# Design review: an antibody Fv against a CENP-V/GFA domain-containing protein

## The starting interface

The starting design was an antibody Fv modelled against a CENP-V/GFA domain-containing protein from Gammaproteobacteria.

Target sequence: MYASCLCGQVKLVIKTAFISSSICHCQQCQKSHGAASAAYGVALKSEVEWLSGKKRVRKFASSERVRRGFCKDCGTNIYFYHKDHPNHLDIPLAILDTKPNLTPQCHIFVDSKVGWDPILDDLPQHAQSC

Starting design: VH: QVQLVQSGAEVKKPGASVKVSCKASGYNFTQHLLHWVRQAPGQGLEWMGRINPQSGGAKYAPRLQDRVTMTRDTSTSTVYMELSSLRSEDTAVYYCARINGPRPAYWGQGTTVTVSS VL: DVVMTQSPLSLPVTLGQPASISCKSSQSLLLFRAGNTLNWFQQRPGQSPRRLIYEGSKRDSGVPDRFSGSGSGTDFTLKISRVEAEDVGVYYCMQTLRRPFTFGQGTRLEIK

Predicted structure:
């Protein structure tokens, strides 16, 4: 699966299928993406290959244990990283240039969901994550 | 206050159809799926399907897919469940329900459908 | 289809004593990083079902703290720490991992 930022300076490939996929409704995802929610795929960090522009990615510590990488030039969110899962890198599905090999399986952090964007699919909904 | 109010009891002959209504109030009707669940006398609960009230799209349990139709009317905040080619084994209490993960669950009062010759 | 199996199917209990109901699923109900997709319902005689527990262990609003849910994956338990007369009824587990959503057979709780 290929992914890139809006300006095209950051390019990467995810060499294997996502382990899992979810739609996150937490406030940090809402603020980071300027959106009602964000869909992610969990990748093995070792299977993410940076094709170009890795040095253009800046990290933001949105909490003690979370790092969010974004393109410094266009602001596109590239990854979510949690220190409790050091071998994983979570990739926003929206930056994929190719079809995701695993679509979202659930909604998480539904307690923080915005009131104006209803969930009307059959996916399981969780108040928080595990 | 969230309420789901269902239509009254029905007596039908085998081969007929029944259409049960469920009127929702106290919340934004188009923001939550509505489910139908039935319970034969002395038996457990069986999920029949659910409807998306925004689009009108429905999904059904495979056992019932050929005989069940769910529709809605957004102007009256009402969903309908129609079961055709009725058999004696369709005798049950039929419930509509709003079941949304961490949000509170609500159930209608139930509608008794009796199928007898 | 995900098959849900409850035990016991009949549970006579002395007032004030604990009760425990088992629910087993034919498939894991645990989603990676999200949690379990298992609910518990109570149906009192002549009433509609009422949800007690969601996500395997979380109490719904207004449910007394004598009700608790535990377990993960394929094995789940509902416990009532001290049975009261109002607890008489049938208890169901339900999975919402995938369609068709399915219930256990029910456990009838009675006061002996």
């Amino acid at each position: 699966m290929y992914a890139s930022c809006l300006c095209g300076q950051v390019k990467l490939v995810i060499k294997t299928a996502f382990i899992s996929s979810s739609i996150c409704h937490c406030q940090q995802c809402q603020k980071s993406h300027g959106a009602a929610s964000a869909a992610y795929g969990v990748a093995l960090k070792s299977e993410v290959e940076w094709l170009s522009g890795k040095k253009r990615v800046r990290k933001f510590a949105s909490s003690e244990r979370v790092r969010r990488g974004f393109c410094k030039d266009c602001g596109t969110n590239i990854y979510f990283y949690h220190k409790d899962h050091p071998n994983h890198l979570d990739i926003p599905l929206a930056i994929l240039d190719t079809k995701p090999n695993l679509t979202p399986q659930c909604h998480i952090f539904v307690d923080s969901k915005v009131g104006w964007d209803p969930i009307l699919d059959d996916l399981p909904q969780h108040a928080q994550s595990c | 206050q969230v309420q789901l109010v269902q239509s009254g009891a029905e007596v039908k002959k085998p081969g007929a159809s029944v259409k049960v209504s469920c009127k929702a109030s106290g919340y934004n009707f188009t923001q939550h799926l509505l489910h139908w669940v039935r319970q034969a006398p002395g038996q457990g609960l069986e999920w029949m399907g659910r409807i998306n009230p925004q689009s009108g799209g429905a999904k059904y349990a495979p056992r019932l897919q050929d005989r069940v139709t769910m529709t809605r009317d957004t102007s009256t905040s009402t969903v309908y469940m129609e079961l055709s080619s009725l058999r004696s084994e369709d005798t049950a209490v039929y419930y509509c329900a709003r079941i949304n993960g961490p949000r509170p669950a609500y159930w209608g009062q139930g509608t008794t459908v009796t199928v007898s010759s | 289809d995900v098959v849900m199996t409850q035990s016991p199917l009949s549970l006579p209990v002395t007032l004030g004593q604990p009760a425990s109901i088992s629910c087993k699923s034919s498939q894991s109900l645990l989603l990676f990083r999200a949690g379990n997709t298992l609910n518990w319902f109570q149906q009192r005689p002549g009433q509609s079902p009422r949800r007690l527990i969601y996500e395997g262990s979380k109490r719904d609003s207004g449910v007394p703290d004598r009700f608790s849910g535990s377990g993960s994956g394929t094995d789940f338990t509902l416990k009532i720490s001290r049975v009261e007369a109002e607890d008489v009824g049938v208890y169901y587990c339900m999975q919402t991992l995938r369609r068709p959503f399915t219930f256990g057979q029910g456990t009838r709780l009675e006061i002996k």

All structures and outcomes described here came from computational prediction, and none was measured. Residues are numbered sequentially along each chain, not by an antibody scheme.

The Fv sat mainly on the target's C-terminal loop. Heavy-chain Leu33, Asn52 and Gln54 gathered around target Leu120, while heavy-chain Arg50 and light-chain Arg99 formed salt bridges with target Asp122. Heavy-chain CDR-H3 and light-chain CDR-L2 met the loop further along, and light-chain CDR-L1 reached from its end to the target's strands.

Each variant was built from and compared with the best design so far, called the reference.

## Around the target's C-terminal loop

The predicted outcome of light-chain p.Ala34Ser was a greatly destabilized complex. In CDR-L1, Ala34 had rested against target His126 and made a backbone hydrogen bond to it. With serine, the Fv could not be placed reliably. A hydroxyl may be poorly accommodated here, although no new contacts were available to show why.

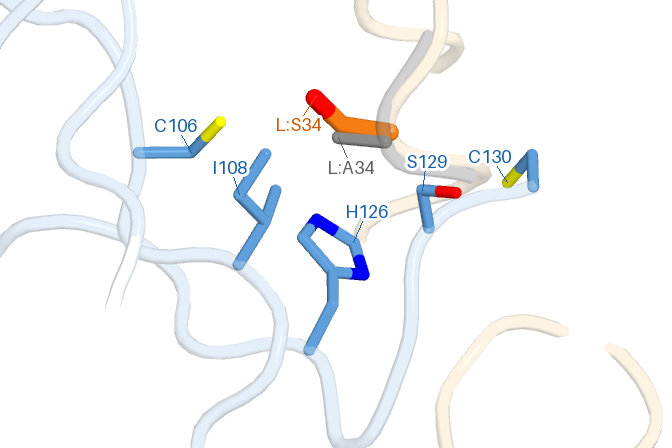
Light-chain p.Ala34Ser near target Cys106, His126 and Cys130, with the old side chain gray, the new one orange and target residues blue. The close-ups each come from a single predicted structure, whose polar contacts are dashed; a bond that most other predictions lack is treated as absent in the text.

For heavy-chain p.Pro102Tyr with light-chain p.Lys58Arg, predicted binding was far lower. Pro102 in CDR-H3 had nestled against target Val110, Gln125 and Ala127, whereas Lys58 in CDR-L2 only grazed target Ala127 and Gln128. No dependable arrangement emerged. Losing the compact, rigid proline was a plausible cause, but neither substitution was tested alone.

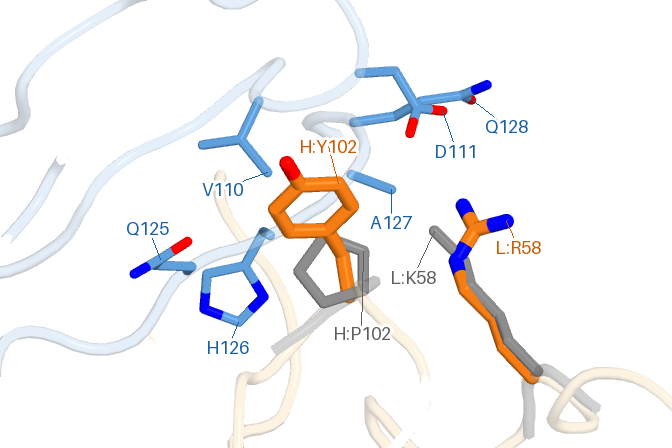
Heavy-chain p.Pro102Tyr and light-chain p.Lys58Arg with target Val110, Gln125, Ala127 and Gln128.

The variant combining heavy-chain p.Gln54Tyr and light-chain p.Arg33Ile behaved in the prediction as a severely compromised binder. Gln54 had lain against target Leu120. Arg33 had contacted target Val42 and His85, hydrogen-bonded to His88, formed a salt bridge with Asp90 and paired backbones with Cys130. Isoleucine cannot supply arginine's charge or side-chain hydrogen bonds, which may explain why this variant's placement was uncertain, though the tyrosine could have contributed.

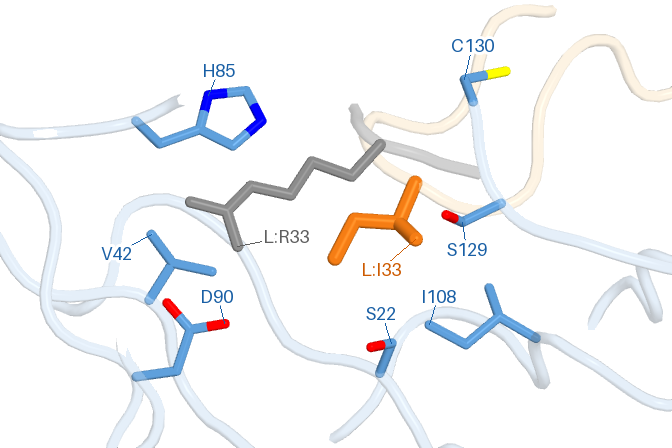
Light-chain p.Arg33Ile, overlaid on the earlier design's pose, with target Val42, His85, Asp90 and Cys130.

With the reference as the baseline, heavy-chain p.Asn100Glu plus light-chain p.Leu97Phe sharply lowered predicted affinity. Asn100 in CDR-H3 had only brushed target Gln125, as Leu97 in CDR-L3 had target Pro124. The variant had no convincing docked position, a loss those faint contacts did not explain.

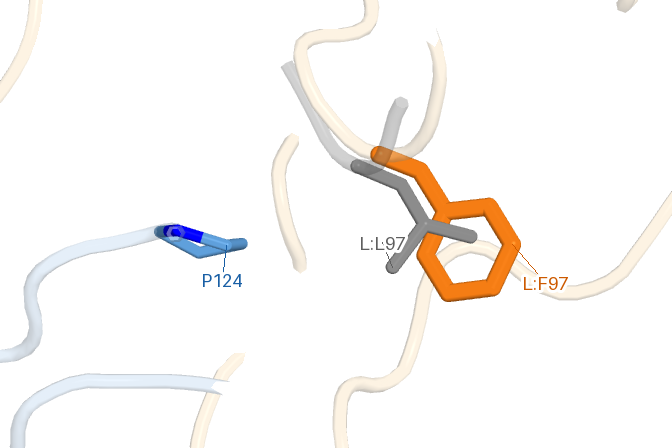
Light-chain p.Leu97Phe, overlaid on the earlier design's pose, beside target Pro124.

Once heavy-chain p.Pro102Met and light-chain p.Glu55Phe were in place, the Fv was predicted to bind far more loosely. Glu55 in CDR-L2 had leaned on target His126 and hydrogen-bonded to the backbone of Ala127, a bond that a phenyl ring cannot make. Methionine also replaced the proline at target Val110. Either loss might account for the poorly defined complex, and the starting design remained the reference.

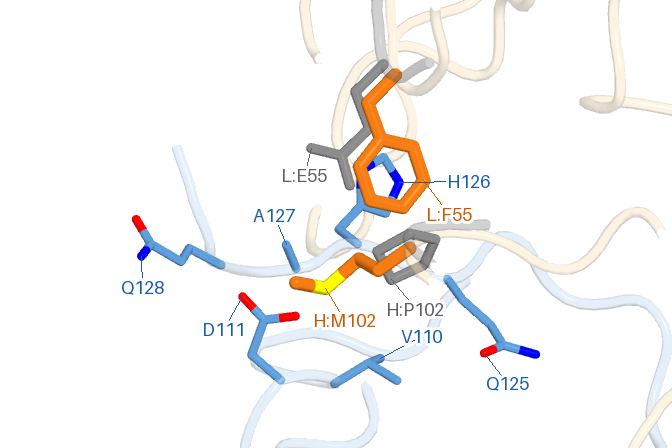
Heavy-chain p.Pro102Met and light-chain p.Glu55Phe, overlaid on the earlier design's pose, with target Val110, His126 and Ala127.

## Along the target from Pro118 to His126

Benchmarked against the reference, heavy-chain p.Gln54Arg with light-chain p.Thr37Asn ranked higher for predicted binding. Arg54 in CDR-H2 kept the contact with target Leu120 and extended to Pro118. Asn37 in CDR-L1 preserved threonine's packing against target Pro124 and added a hydrogen bond to His126. Either addition could have helped, and both substitutions were carried forward.

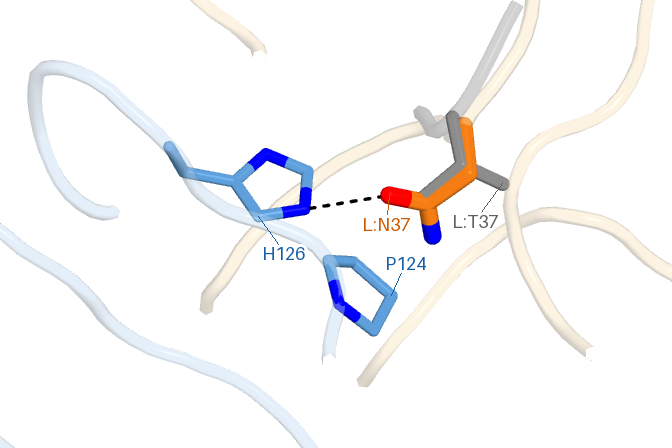
Light-chain p.Thr37Asn with target Pro124 and His126.

The computed outcome of heavy-chain p.Asn100Leu was a more stable complex, and this variant became the reference. Asparagine had skimmed target Gln125, while leucine made no consistent target contact. The contacts therefore did not explain the gain; an effect on the shape of CDR-H3 was one possibility.

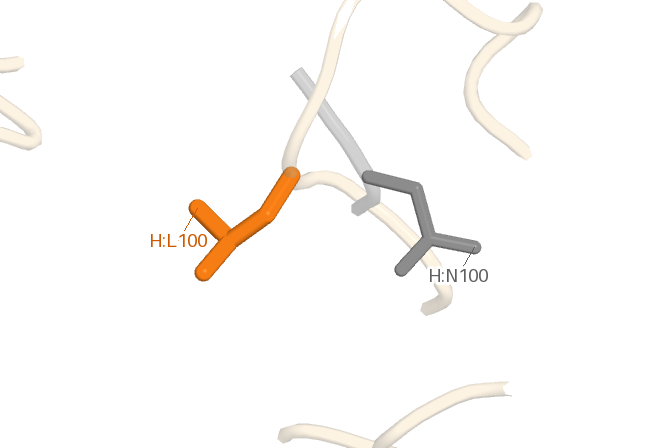
Heavy-chain p.Asn100Leu, with no target residue near enough to be drawn.

For light-chain p.Gly35Leu, modelled binding was much lower. Gly35 in CDR-L1 had sat just within reach of target His126 and Cys130, and the leucine variant could not be positioned with confidence. The loop may depend on glycine's small size or its unusual backbone freedom.

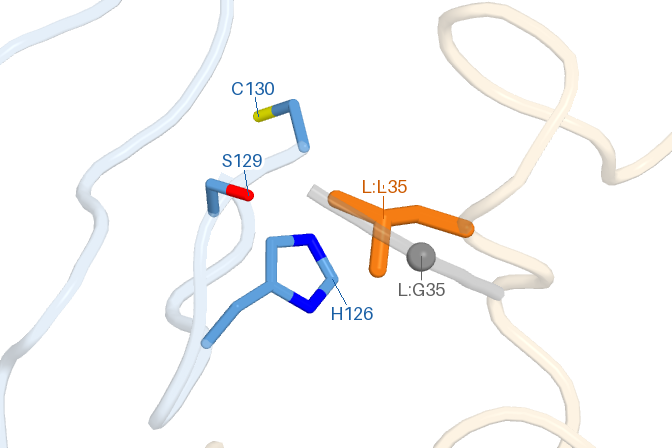
Light-chain p.Gly35Leu with target His126, Ser129 and Cys130.

The variant with heavy-chain p.Thr30Leu and light-chain p.Thr96Phe behaved as a predicted binder roughly equivalent to the reference, and was not retained. Heavy-chain position 30 in CDR-H1 stayed at the fringe of target Pro118 and Leu120. In CDR-L3, Phe96 turned a glancing contact with target Pro124 into real packing, yet the pair brought no clear benefit.

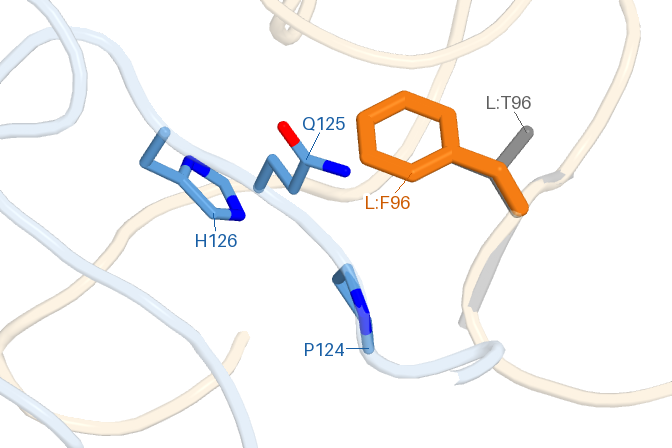
Light-chain p.Thr96Phe with target Pro124, Gln125 and His126.

Relative to the reference, heavy-chain p.Asn52Asp with light-chain p.Lys58Phe greatly lowered expected affinity. Asp52 in CDR-H2 still lay against target Leu120, while Phe58 lost lysine's faint contacts with target Ala127 and Gln128. A negative charge beside a hydrophobic leucine may have been costly to desolvate, but its effect could not be separated from the light-chain change.

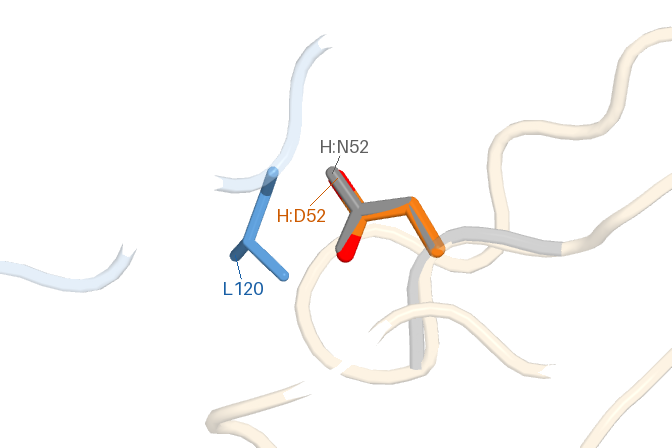
Heavy-chain p.Asn52Asp beside target Leu120.

## CDR-L1 and the neighbouring loops

With light-chain p.Leu31Asn and p.Phe101His introduced, the Fv was expected to bind much more loosely. Leu31 in CDR-L1 had covered target Gln105, Cys106 and Pro124, while Phe101 in CDR-L3 scarcely reached target Asp122. No trustworthy geometry remained. Both substitutions made hydrophobic side chains polar, and the leucine's closer packing made it the likelier, though unproven, cause.

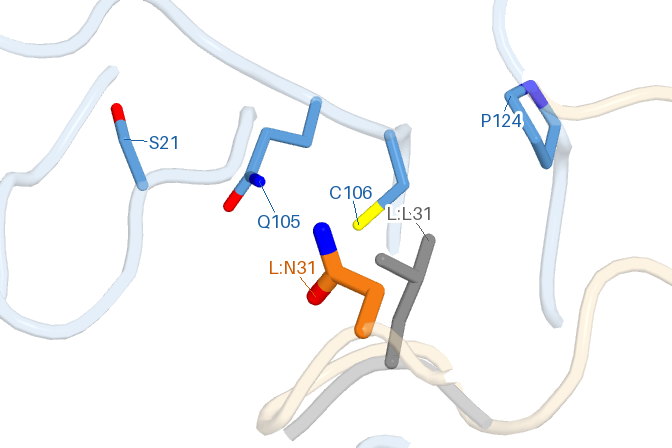
Light-chain p.Leu31Asn with target Ser21, Gln105, Cys106 and Pro124.

Compared with the reference, light-chain p.Ala34Arg ranked lower for predicted binding. Arginine kept alanine's packing and backbone hydrogen bond at target His126, reached Cys106 and Cys130, and hydrogen-bonded to Ser22. However, neighbouring light-chain Arg33 lost its contact with target Val42. Since the smaller serine had also fared badly, size alone seemed an insufficient explanation; the site may prefer a residue both small and nonpolar.

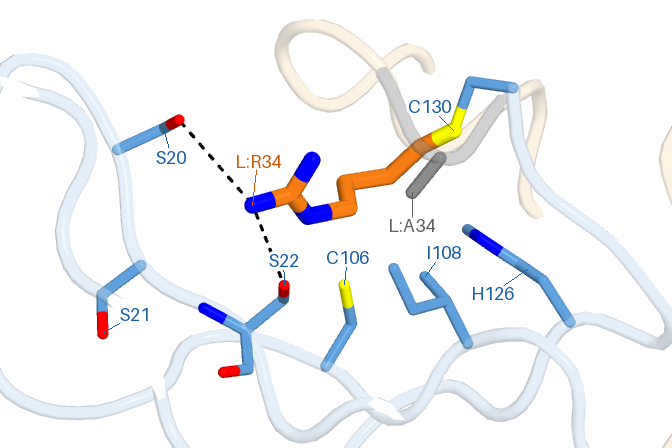
Light-chain p.Ala34Arg with target Ser22, Cys106, His126 and Cys130.

The predicted outcome of heavy-chain p.Gly101Thr with light-chain p.Tyr54Val was a stabilized complex, and both entered the reference. In CDR-H3, Thr101 hydrogen-bonded to target Gln125, which glycine had hardly touched, and adjacent heavy-chain Pro102 gained contact with target His126. Light-chain position 54, in the framework, had no persistent target contact before or after. The new hydrogen bond offered the most direct explanation, although valine might have helped indirectly.

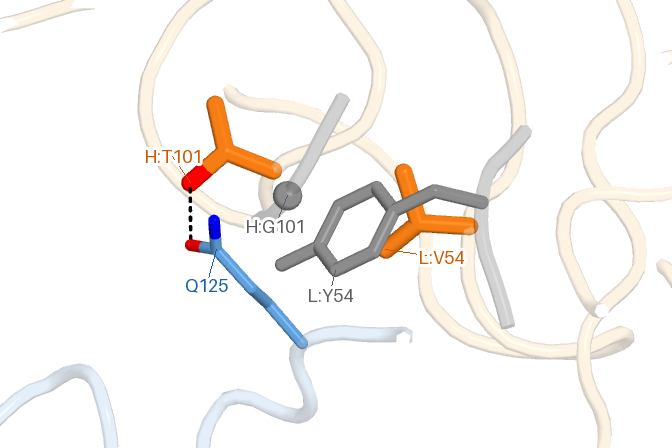
Heavy-chain p.Gly101Thr and light-chain p.Tyr54Val with target Gln125.

For light-chain p.Arg33Met with p.Gly35Ser, computed binding was lower. Methionine held none of arginine's contacts, including the salt bridge to target Asp90. Ser35 pressed against target His126 more than glycine had, but light-chain Ala34 and Glu55 lost their hydrogen bonds to that histidine. The missing charge, the added side chain or both may have shifted the interface.

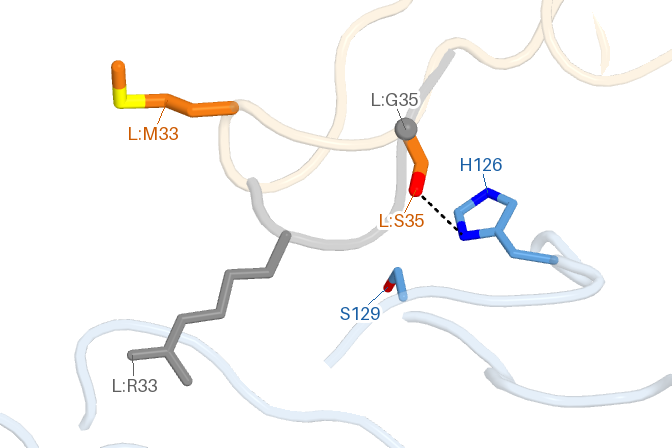
Light-chain p.Arg33Met and p.Gly35Ser, with the old binder overlaid on the new pose, near target His126 and Ser129.

Against the reference baseline, light-chain p.Leu31Pro lowered predicted affinity. Proline did not maintain leucine's packing against target Gln105, Cys106 and Pro124, and the hydrogen bonds from light-chain Ala34 and Glu55 to target His126 again disappeared. Its short reach and constrained backbone may have disturbed how CDR-L1 was seated.

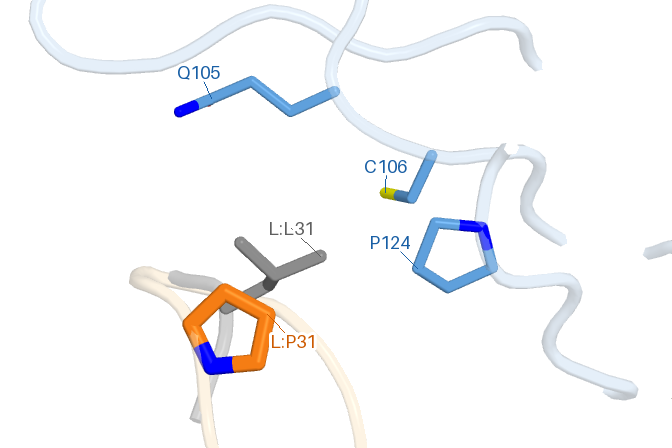
Light-chain p.Leu31Pro with target Gln105, Cys106 and Pro124.

## The interface as a whole

The best design carried heavy-chain p.Gln54Arg, p.Asn100Leu and p.Gly101Thr with light-chain p.Thr37Asn and p.Tyr54Val. Its predicted binding was far better than that of the starting design, and its interface was modelled with moderate confidence. Heavy-chain Arg54 still met target Leu120, but its packing against Pro118 had not persisted.

Final design: VH: QVQLVQSGAEVKKPGASVKVSCKASGYNFTQHLLHWVRQAPGQGLEWMGRINPRSGGAKYAPRLQDRVTMTRDTSTSTVYMELSSLRSEDTAVYYCARILTPRPAYWGQGTTVTVSS VL: DVVMTQSPLSLPVTLGQPASISCKSSQSLLLFRAGNNLNWFQQRPGQSPRRLIVEGSKRDSGVPDRFSGSGSGTDFTLKISRVEAEDVGVYYCMQTLRRPFTFGQGTRLEIK

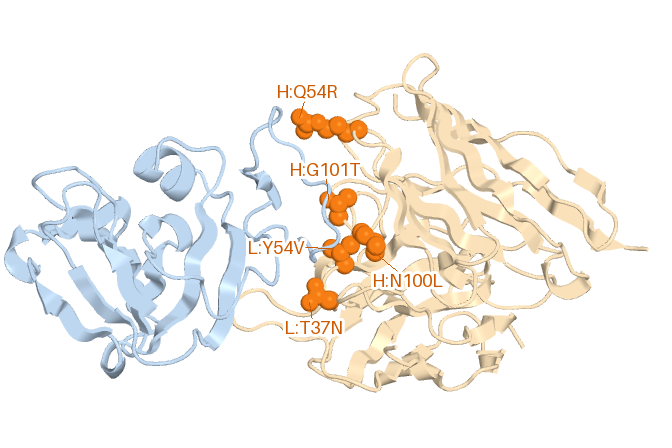
The whole final complex, with the target pale blue, the binder pale orange and side chains that differ from the start as orange spheres.

On the light-chain side, the predictions favored a largely intact CDR-L1: hydrophobic Leu31 against target Cys106 and Pro124, positively charged Arg33 at target Asp90, and small Ala34 and Gly35 near target His126. They also favored designs that surrounded this histidine with hydrogen-bond partners, namely light-chain Asn37, Glu55 and the Ala34 backbone.

On the heavy-chain side, they favored leucine at position 100, a small hydrogen-bonding residue at 101 facing target Gln125, and compact Pro102 against target Val110, although the evidence for the last two came from paired substitutions. Heavy-chain Leu33, neutral Asn52 and Arg54 covered target Leu120. The salt bridges from heavy-chain Arg50 and light-chain Arg99 to target Asp122 persisted, but those positions were never varied.

The predictions argued against polar residues or proline at light-chain position 31, removing the charge at light-chain 33, and enlarging light-chain 34 or 35. More tentatively, they disfavored an acid beside target Leu120. Extra contacts alone did not ensure a gain, and the favored designs kept the existing network around target His126 and Asp90 intact.